What a tryptophan-centred loop surface asks of a small helical binder

The target is the ABC-type transport auxiliary lipoprotein component domain-containing protein from a Xanthomonadales bacterium. The binder covers a patch built mostly from loops, with a small piece of strand at its edge. An exposed tryptophan gives the patch a broad aromatic face, nonpolar side chains sit nearby, and stretches of backbone offer hydrogen bonds. A few charged residues lie among them.

No laboratory measurement stands behind this account: the structures and the effects of every change are computed.

Target sequence: MLRQAPLLLALCLSGGSALACQPVGPLRYVLSHIPSEIGGQDTIRRVEVGAEGCLWVHYPAWDRRAGDWSMQLSGGELAELEQRVQRVSTRHFDTAQLQQGKRQIDAQLQRAPDSRPALSWVAGASRHELQLAPASEQARTLSWTALQHDAQRYEELPELAALWSAVEALMQLSEDARLQPLDRQGGQP
Starting binder, 66 residues: SELLAEERERLRRFAEKMDRALDRGENLFNGDAAKGLSREEKKERAREIFRRRFAAAWGVSVEELQ

This is the structural model for those sequences.
């Protein structure tokens, strides 16, 4: 007789609600999504991942979710995120060299276009800033404006796609339905 | 209407926070976005920018937030 198995599964489903985690320990990753025109004063989305996989999101003041939210990443989710970060952290990410590479490719496309348009830009482009182990001696900061656009346009610069892969994963996690408010953060001064 | 009232209250609180920050001399703008503006002009520019971002995020017109 299988009648009790369905009832037990239904009860388990109703008890499976996600819970906010406590932000503890040193941070593995910090992502900042920074708008183009105005900064500071609660305008930045931040995504932080702690040593044990607690993911914290701060949504800026204009977001319907404004404030601080968290969720616990599974071991598999944390491992997958680490895998993406390692693809960028094992590369030499030199911003000045990559910007020079971008300018050189644009100049080549103006002289001899391929399937890409000779000119392409993003008005009001935002910036992504990814900090790796920010409190450690091995801390790194990787930053790029219009990262998604440039990762697609400049495939000759694989560092951009690697960075976007890690940033995209964190941005997707920041939209996860499991996120719960840390408290009623609406108690601002 | 309750959503809109909550949205307007959040905008009001943020605008006051921006005004206080500008009164303290904090730079809220990226690049040359506020070059040559007085403090009061900076307050108006910041309110204009934030109102547009609030409206876009909440799916309403800027006029509805006035």
């Amino acid at each position: 007789m299988l009648r009790q198995a369905p009832l037990l599964l239904a009860l388990c489903l109703s008890g499976g609600s996600a819970l906010a985690c406590q932000p503890v320990g040193p941070l593995r990753y910090v992502l900042s999504h920074i708008p183009s025109e105005i900064g500071g004063q609660d305008t930045i989305r931040r995504v932080e991942v702690g040593a044990e996989g607690c993911l914290w999101v701060h949504y800026p003041a204009w977001d319907r979710r404004a404030g601080d939210w968290s969720m616990q990443l599974s071991g598999g989710e944390l491992a997958e995120l680490e895998q993406r970060v390692q693809r960028v952290s094992t590369r030499h990410f030199d911003t000045a060299q990559l910007q020079q590479g971008k300018r050189q490719i644009d100049a080549q496309l103006q002289r001899a276009p391929d399937s890409r348009p000779a000119l392409s830009w993003v008005a009001g482009a935002s910036r992504h800033e990814l900090q790796l182990a920010p409190a450690s001696e091995q801390a790194r900061t990787l930053s790029w404006t219009a990262l998604q656009h440039d990762a697609q346009r400049y495939e000759e610069l694989p560092e951009l796609a690697a960075l976007w892969s890690a940033v995209e994963a964190l941005m997707q996690l920041s939209e996860d339905a499991r996120l719960q408010p840390l408290d009623r953060q609406g108690g601002q001064p | 209407s309750e959503l809109l009232a909550e949205e307007r209250e959040r905008l009001r609180r943020f605008a006051e926070k921006m005004d206080r920050a500008l009164d303290r001399g904090e730079n809220l703008f990226n690049g040359d976005a506020a070059k040559g503006l007085s403090r009061e002009e900076k307050k108006e520019r910041a309110r204009e920018i934030f109102r547009r971002r609030f409206a876009a995020a909440w799916g309403v017109s800027v006029e509805e937030l006035q």

In the starting model, binder helix 1 lies near target A61, D63 and R64, while helix 2 sends F50, R53, F54 and W58 to target W62 or its neighbours. The loop between them, including L28 and N30, runs along target residues P35 to G39. Each candidate below alters the best design so far, and replaces it only if predicted to be better.

What happens when E26D, N30I and F54Y are combined? In the binder's loop, E26 hydrogen-bonds target Q41, and N30 hydrogen-bonds the backbone of P35 and S36 while packing against S36, E37 and I38. On helix 2, F54 packs against W62.

Prediction: the trio is damaging, and the starting design stays in place. The model no longer settles on a reliable placement, so no new contacts can be read. One possible contributor is D26, which keeps the charge of E26 on a shorter side chain and may reach Q41 less well.

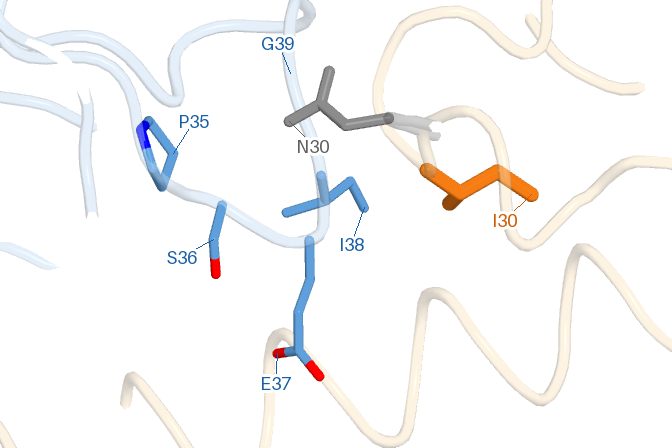
N30I, with the old side chain in gray, the new one in orange and target residues P35, S36, E37, I38 and G39 in blue. Dashes in these pictures mark polar contacts in a single prediction; the text goes by what most predictions agree on, which may be fewer bonds.

Can the same loop position carry a charge, in N30D+R53Q+A57R? N30 has the contacts just described, R53 packs against target W62, and A57 only grazes W62 and R64.

Prediction: the candidate is tolerated, with no meaningful change, and is not carried forward. The binder moves to a different part of the target, where D30 hydrogen-bonds S126 and packs against A125, and Q53 meets W121. R57 has no lasting contact. Because the site changes, this result says little about whether the original patch accepts these residues.

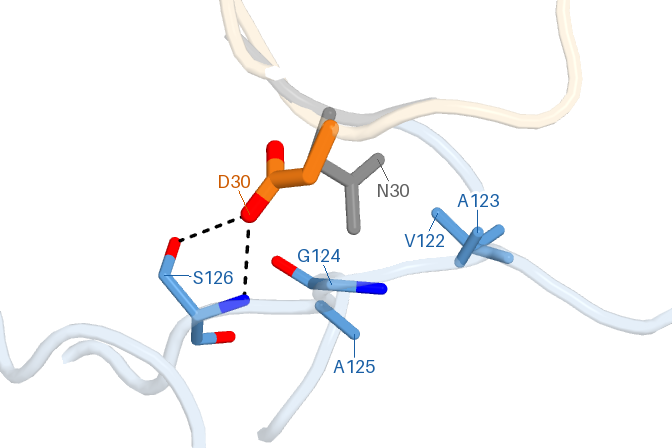
N30D, with the old binder laid onto the new pose, near target residues V122, A123, G124, A125 and S126.

How does the patch respond to more polar side chains, in F14H+L28N+I49K? F14 on helix 1 packs against target A61, L28 in the loop against I38 and Q41, and I49 on helix 2 against E37 and I38.

Prediction: this combination is damaging, so the starting design remains the reference. The binder's placement becomes uncertain. A likely reason is that all three substitutions put polar or charged groups where nonpolar side chains had been packing, though their separate shares are unknown.

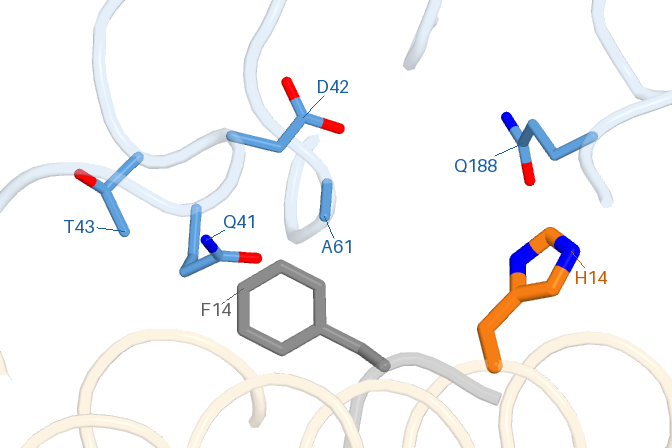
F14H, with the variant laid onto the earlier pose, near target residues Q41, D42, T43, A61 and Q188.

Does keeping an aromatic ring at position 14 help, in F14Y+A57V+G59K? F14 packs against target A61. A57 makes slight contact with W62 and R64, and G59, in the loop after helix 2, just reaches R64.

Prediction: the candidate is damaging and is set aside. Its modelled pose is not dependable enough to show replacement contacts. Tyrosine's added polar hydroxyl may suit the nonpolar surface of A61 poorly, but the other two substitutions could also contribute.

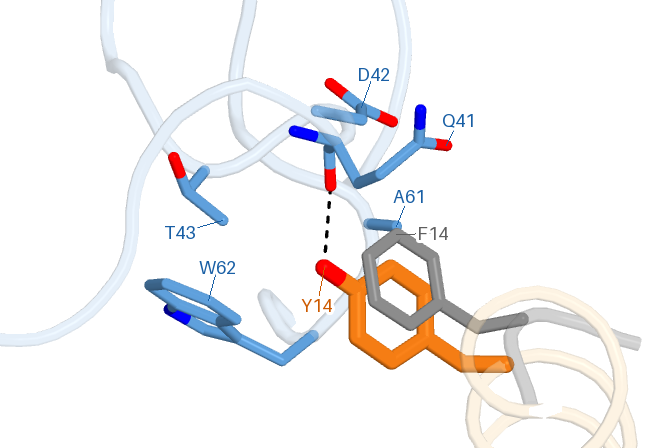
F14Y, near target residues Q41, D42, T43, A61 and W62.

What if both R24Q and F54H are made? R24, near the end of helix 1, makes only marginal contact with target Q41, whereas F54 packs against W62.

Prediction: the pair is damaging, and neither substitution is kept. The interface cannot be placed with confidence. Histidine is smaller and more polar than phenylalanine, which may weaken the packing on W62, although R24Q is not separated from it here.

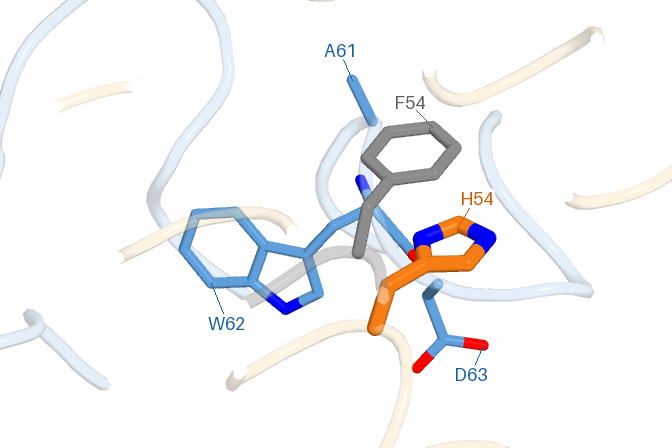
F54H, near target residues A61, W62 and D63.

Can uncharged side chains do the work in F14Q+K17Q+R53M? F14 packs against target A61, K17 on helix 1 lies at the edge of Q41, and R53 packs against W62.

Prediction: the trio is damaging; the starting design still leads. No trustworthy set of new contacts emerges. Q14 swaps a nonpolar ring for a polar chain beside A61, a plausible cost, but the result belongs to all three substitutions together.

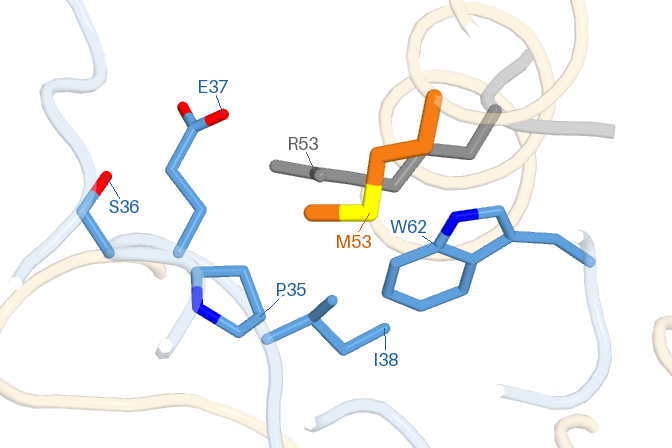
R53M, near target residues P35, S36, E37, I38 and W62.

How much depends on R53 alone, if the substitution is R53S? The long arginine packs against target W62 from helix 2.

Prediction: this single substitution is damaging, and R53 stays. The model loses its firm placement of the binder. Serine is much shorter, so it probably cannot cover W62 as arginine does.

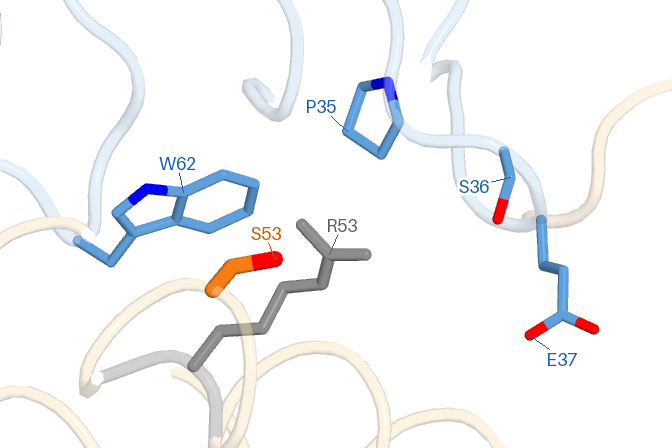
R53S, near target residues P35, S36, E37 and W62.

Can a residue away from the contacts matter, as in E7F? E7 sits near the start of helix 1 and has no lasting contact with the target.

Prediction: the substitution is advantageous, and F7 is carried forward. F7 does not touch the target steadily either, and the packing of binder A21 against target Q41 is lost. The contacts therefore do not explain the gain.

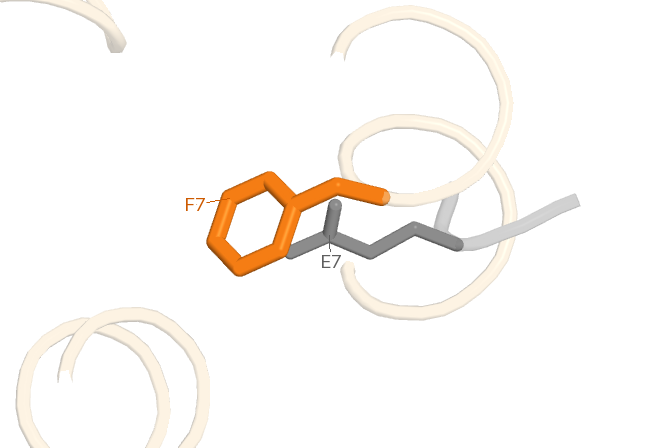
E7F, with no target residue close enough to be drawn.

Is a smaller nonpolar residue enough at position 14, in F14V? In the best design so far, F14 packs against target A61.

Prediction: the substitution is tolerated, leaving the expected binding about level, but F14 is retained. V14 only skims A61, while binder F50 gains packing against target T43. Valine is smaller but still nonpolar, which may be why the change costs so little.

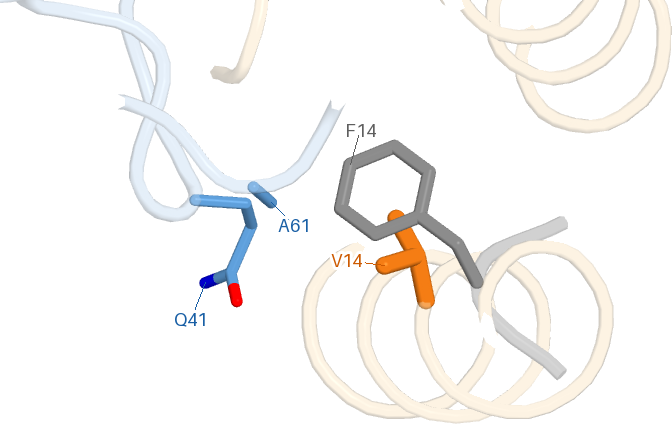
F14V, near target residues Q41 and A61.

What does a large aromatic residue do in the loop, in N30Y+S38T+I49A? N30 now hydrogen-bonds the backbone of target P35 and I38 and packs against E37; its own backbone also bonds with that of E37. S38, in the binder's second loop, has no steady contact, and I49 packs against E37 and I38.

Prediction: the trio is strongly advantageous, and all three substitutions join F7 in the new best design. Y30 packs against I34, I38 and G39 and keeps the backbone pairing with E37. A49 still packs against I38, and T38 touches nothing steadily. Elsewhere, F14 shifts from A61 to T43, F50 trades I38 for A61, M18 loses Q41, and K17 forms a salt bridge with D42. The broad ring of Y30 probably helps cover the nonpolar surface, but the gain is shared by the trio.

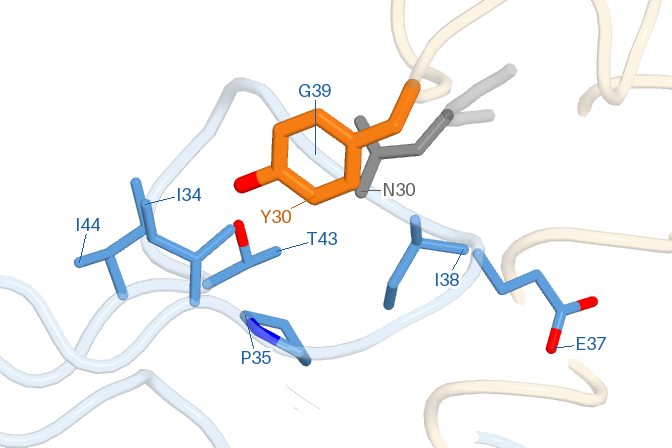
N30Y, near target residues I34, P35, E37, I38, G39, T43 and I44.

Is there room for larger nonpolar side chains in A21F+N27L? A21 lies on helix 1 and N27 in the following loop; neither has a steady target contact in the best design so far.

Prediction: the pair is severely damaging, and A21 and N27 remain. The binder can no longer be placed reliably. The earlier contacts do not explain so large a loss, and the two effects cannot be separated.

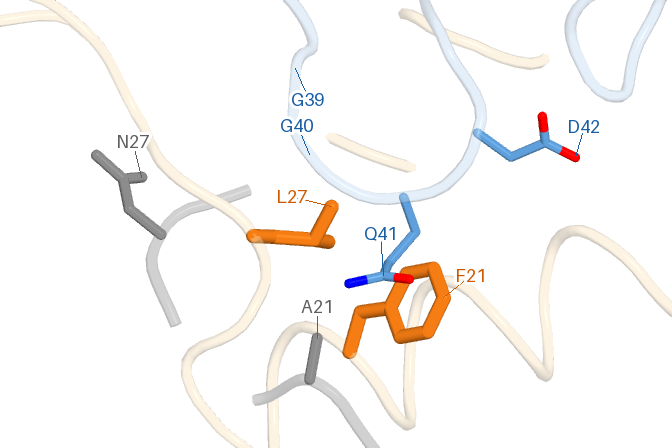
N27L and A21F, with the variant laid onto the earlier pose, near target residues G39, G40, Q41 and D42.

What does R53M do by itself? R53 now packs against target P35 and W62 and hydrogen-bonds both the side chain and the backbone of S36.

Prediction: the substitution is damaging, so arginine is kept. M53 still packs against W62 but loses the contacts with P35 and S36. Methionine can cover a nonpolar surface but cannot replace arginine's hydrogen bonds, which likely accounts for the loss.

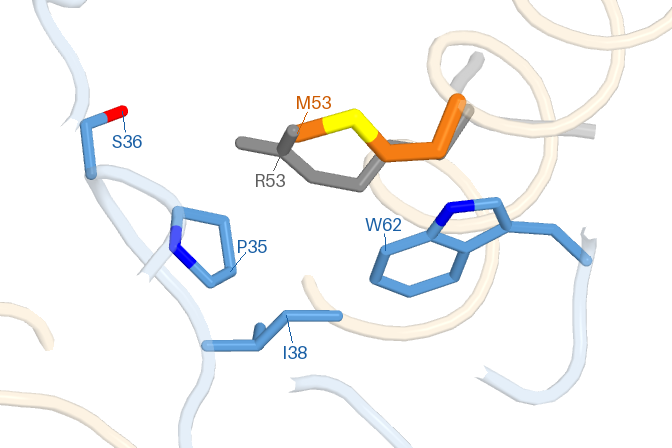
R53M, near target residues P35, S36, I38 and W62.

Can an aromatic residue replace a charged one in R10Y+K42L? R10 on helix 1 hydrogen-bonds the backbone of target A61 and D63. K42 on helix 2 has no steady contact.

Prediction: the pair is advantageous, and both substitutions are carried forward. Y10 packs against W62 and hydrogen-bonds the backbone of R64, while L42 stays free of the target. Binder W58 loses its backbone hydrogen bond to R64. Tyrosine offers both a ring for W62 and a polar hydroxyl, a likely advantage, though K42L may share the credit.

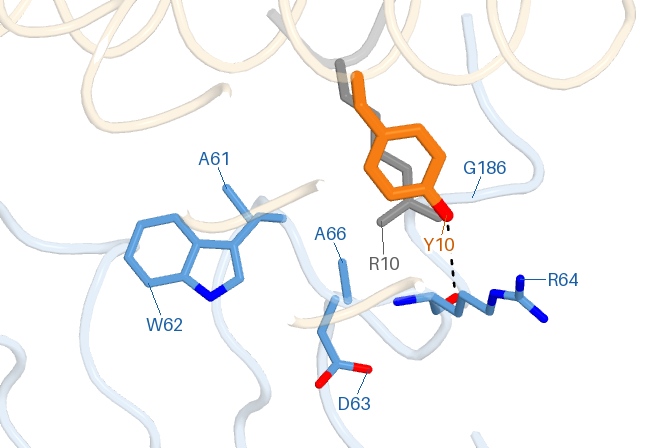
R10Y, near target residues A61, W62, D63, R64, A66 and G186.

What follows from Y10N+R13M+R53Y? Y10 has the contacts just gained, R13 on helix 1 has none that last, and R53 holds P35, S36 and W62.

Prediction: the trio is severely damaging, and the best design so far is unchanged. The pose loses its certainty. N10 has no aromatic ring to lay against W62, which may contribute, but R13M and R53Y change at the same time.

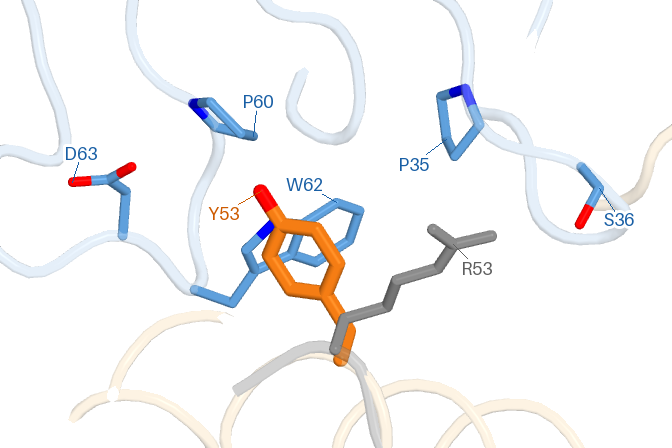
R53Y, with the variant laid onto the earlier pose, near target residues P35, S36, P60, W62 and D63.

Does more polarity suit the loop and helix 2, in L28Q+A46K+F50Y? L28 pairs with target G39 through its backbone, A46 on helix 2 lightly touches I38, and F50 packs against A61 and W62.

Prediction: the combination is severely damaging, and none of it is kept. No reliable interface remains to inspect. Added polar groups near I38, A61 and W62 may be poorly matched to those surfaces, but no single substitution can be blamed.

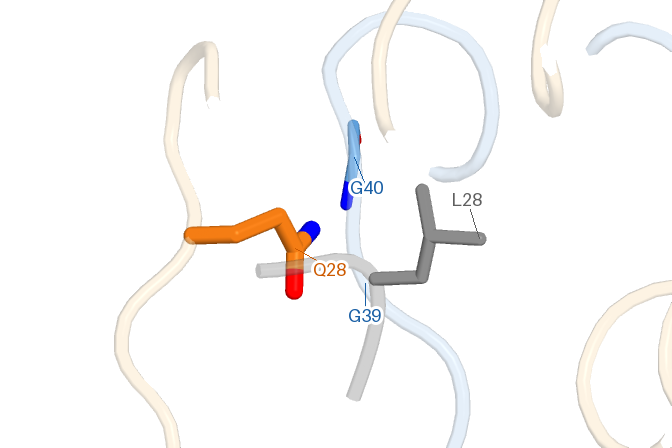
L28Q, with the variant laid onto the earlier pose, near target residues G39 and G40.

The overall best is therefore the candidate that adds R10Y and K42L to E7F, N30Y, S38T and I49A. It is predicted to be far better than the starting design, with a confidently modelled interface.

Final binder: SELLAEFREYLRRFAEKMDRALDRGENLFYGDAAKGLTREELKERAREAFRRRFAAAWGVSVEELQ

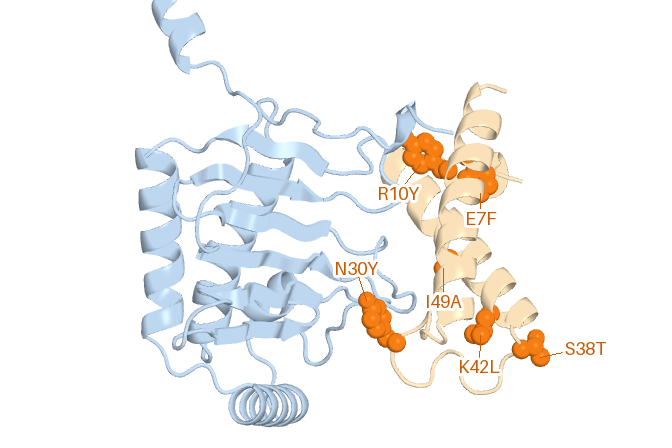
The whole final complex, with the target in pale blue, the binder in pale orange and the side chains that differ from the start as orange spheres.

The predictions favor a binder that surrounds target W62 with aromatic side chains while keeping R53. Y10, F50, F54 and W58 all meet W62 in the final model. R53 is the clearest single requirement: serine and methionine are each damaging alone, and only arginine is seen combining contact with W62 and hydrogen bonds to S36. A replacement here needs more than nonpolar cover.

Around I34, E37, I38 and G39, a large aromatic residue at position 30 looks favorable, with small A49 beside it, though that evidence comes from a joint change. L28 and F29 complete this part of the loop. Position 14 seems to want a nonpolar side chain: valine is tolerated alone, while histidine, tyrosine and glutamine appear only in damaging combinations. At the charged edge, K17 suits D42 and R52 suits E37, each forming a salt bridge in the final model.

The predictions advise against shortening R53, against polar replacements at the nonpolar contacts, and against A21F+N27L as a pair. Caution remains where substitutions were combined, and the benefit of E7F shows that a helpful change need not touch the target at all.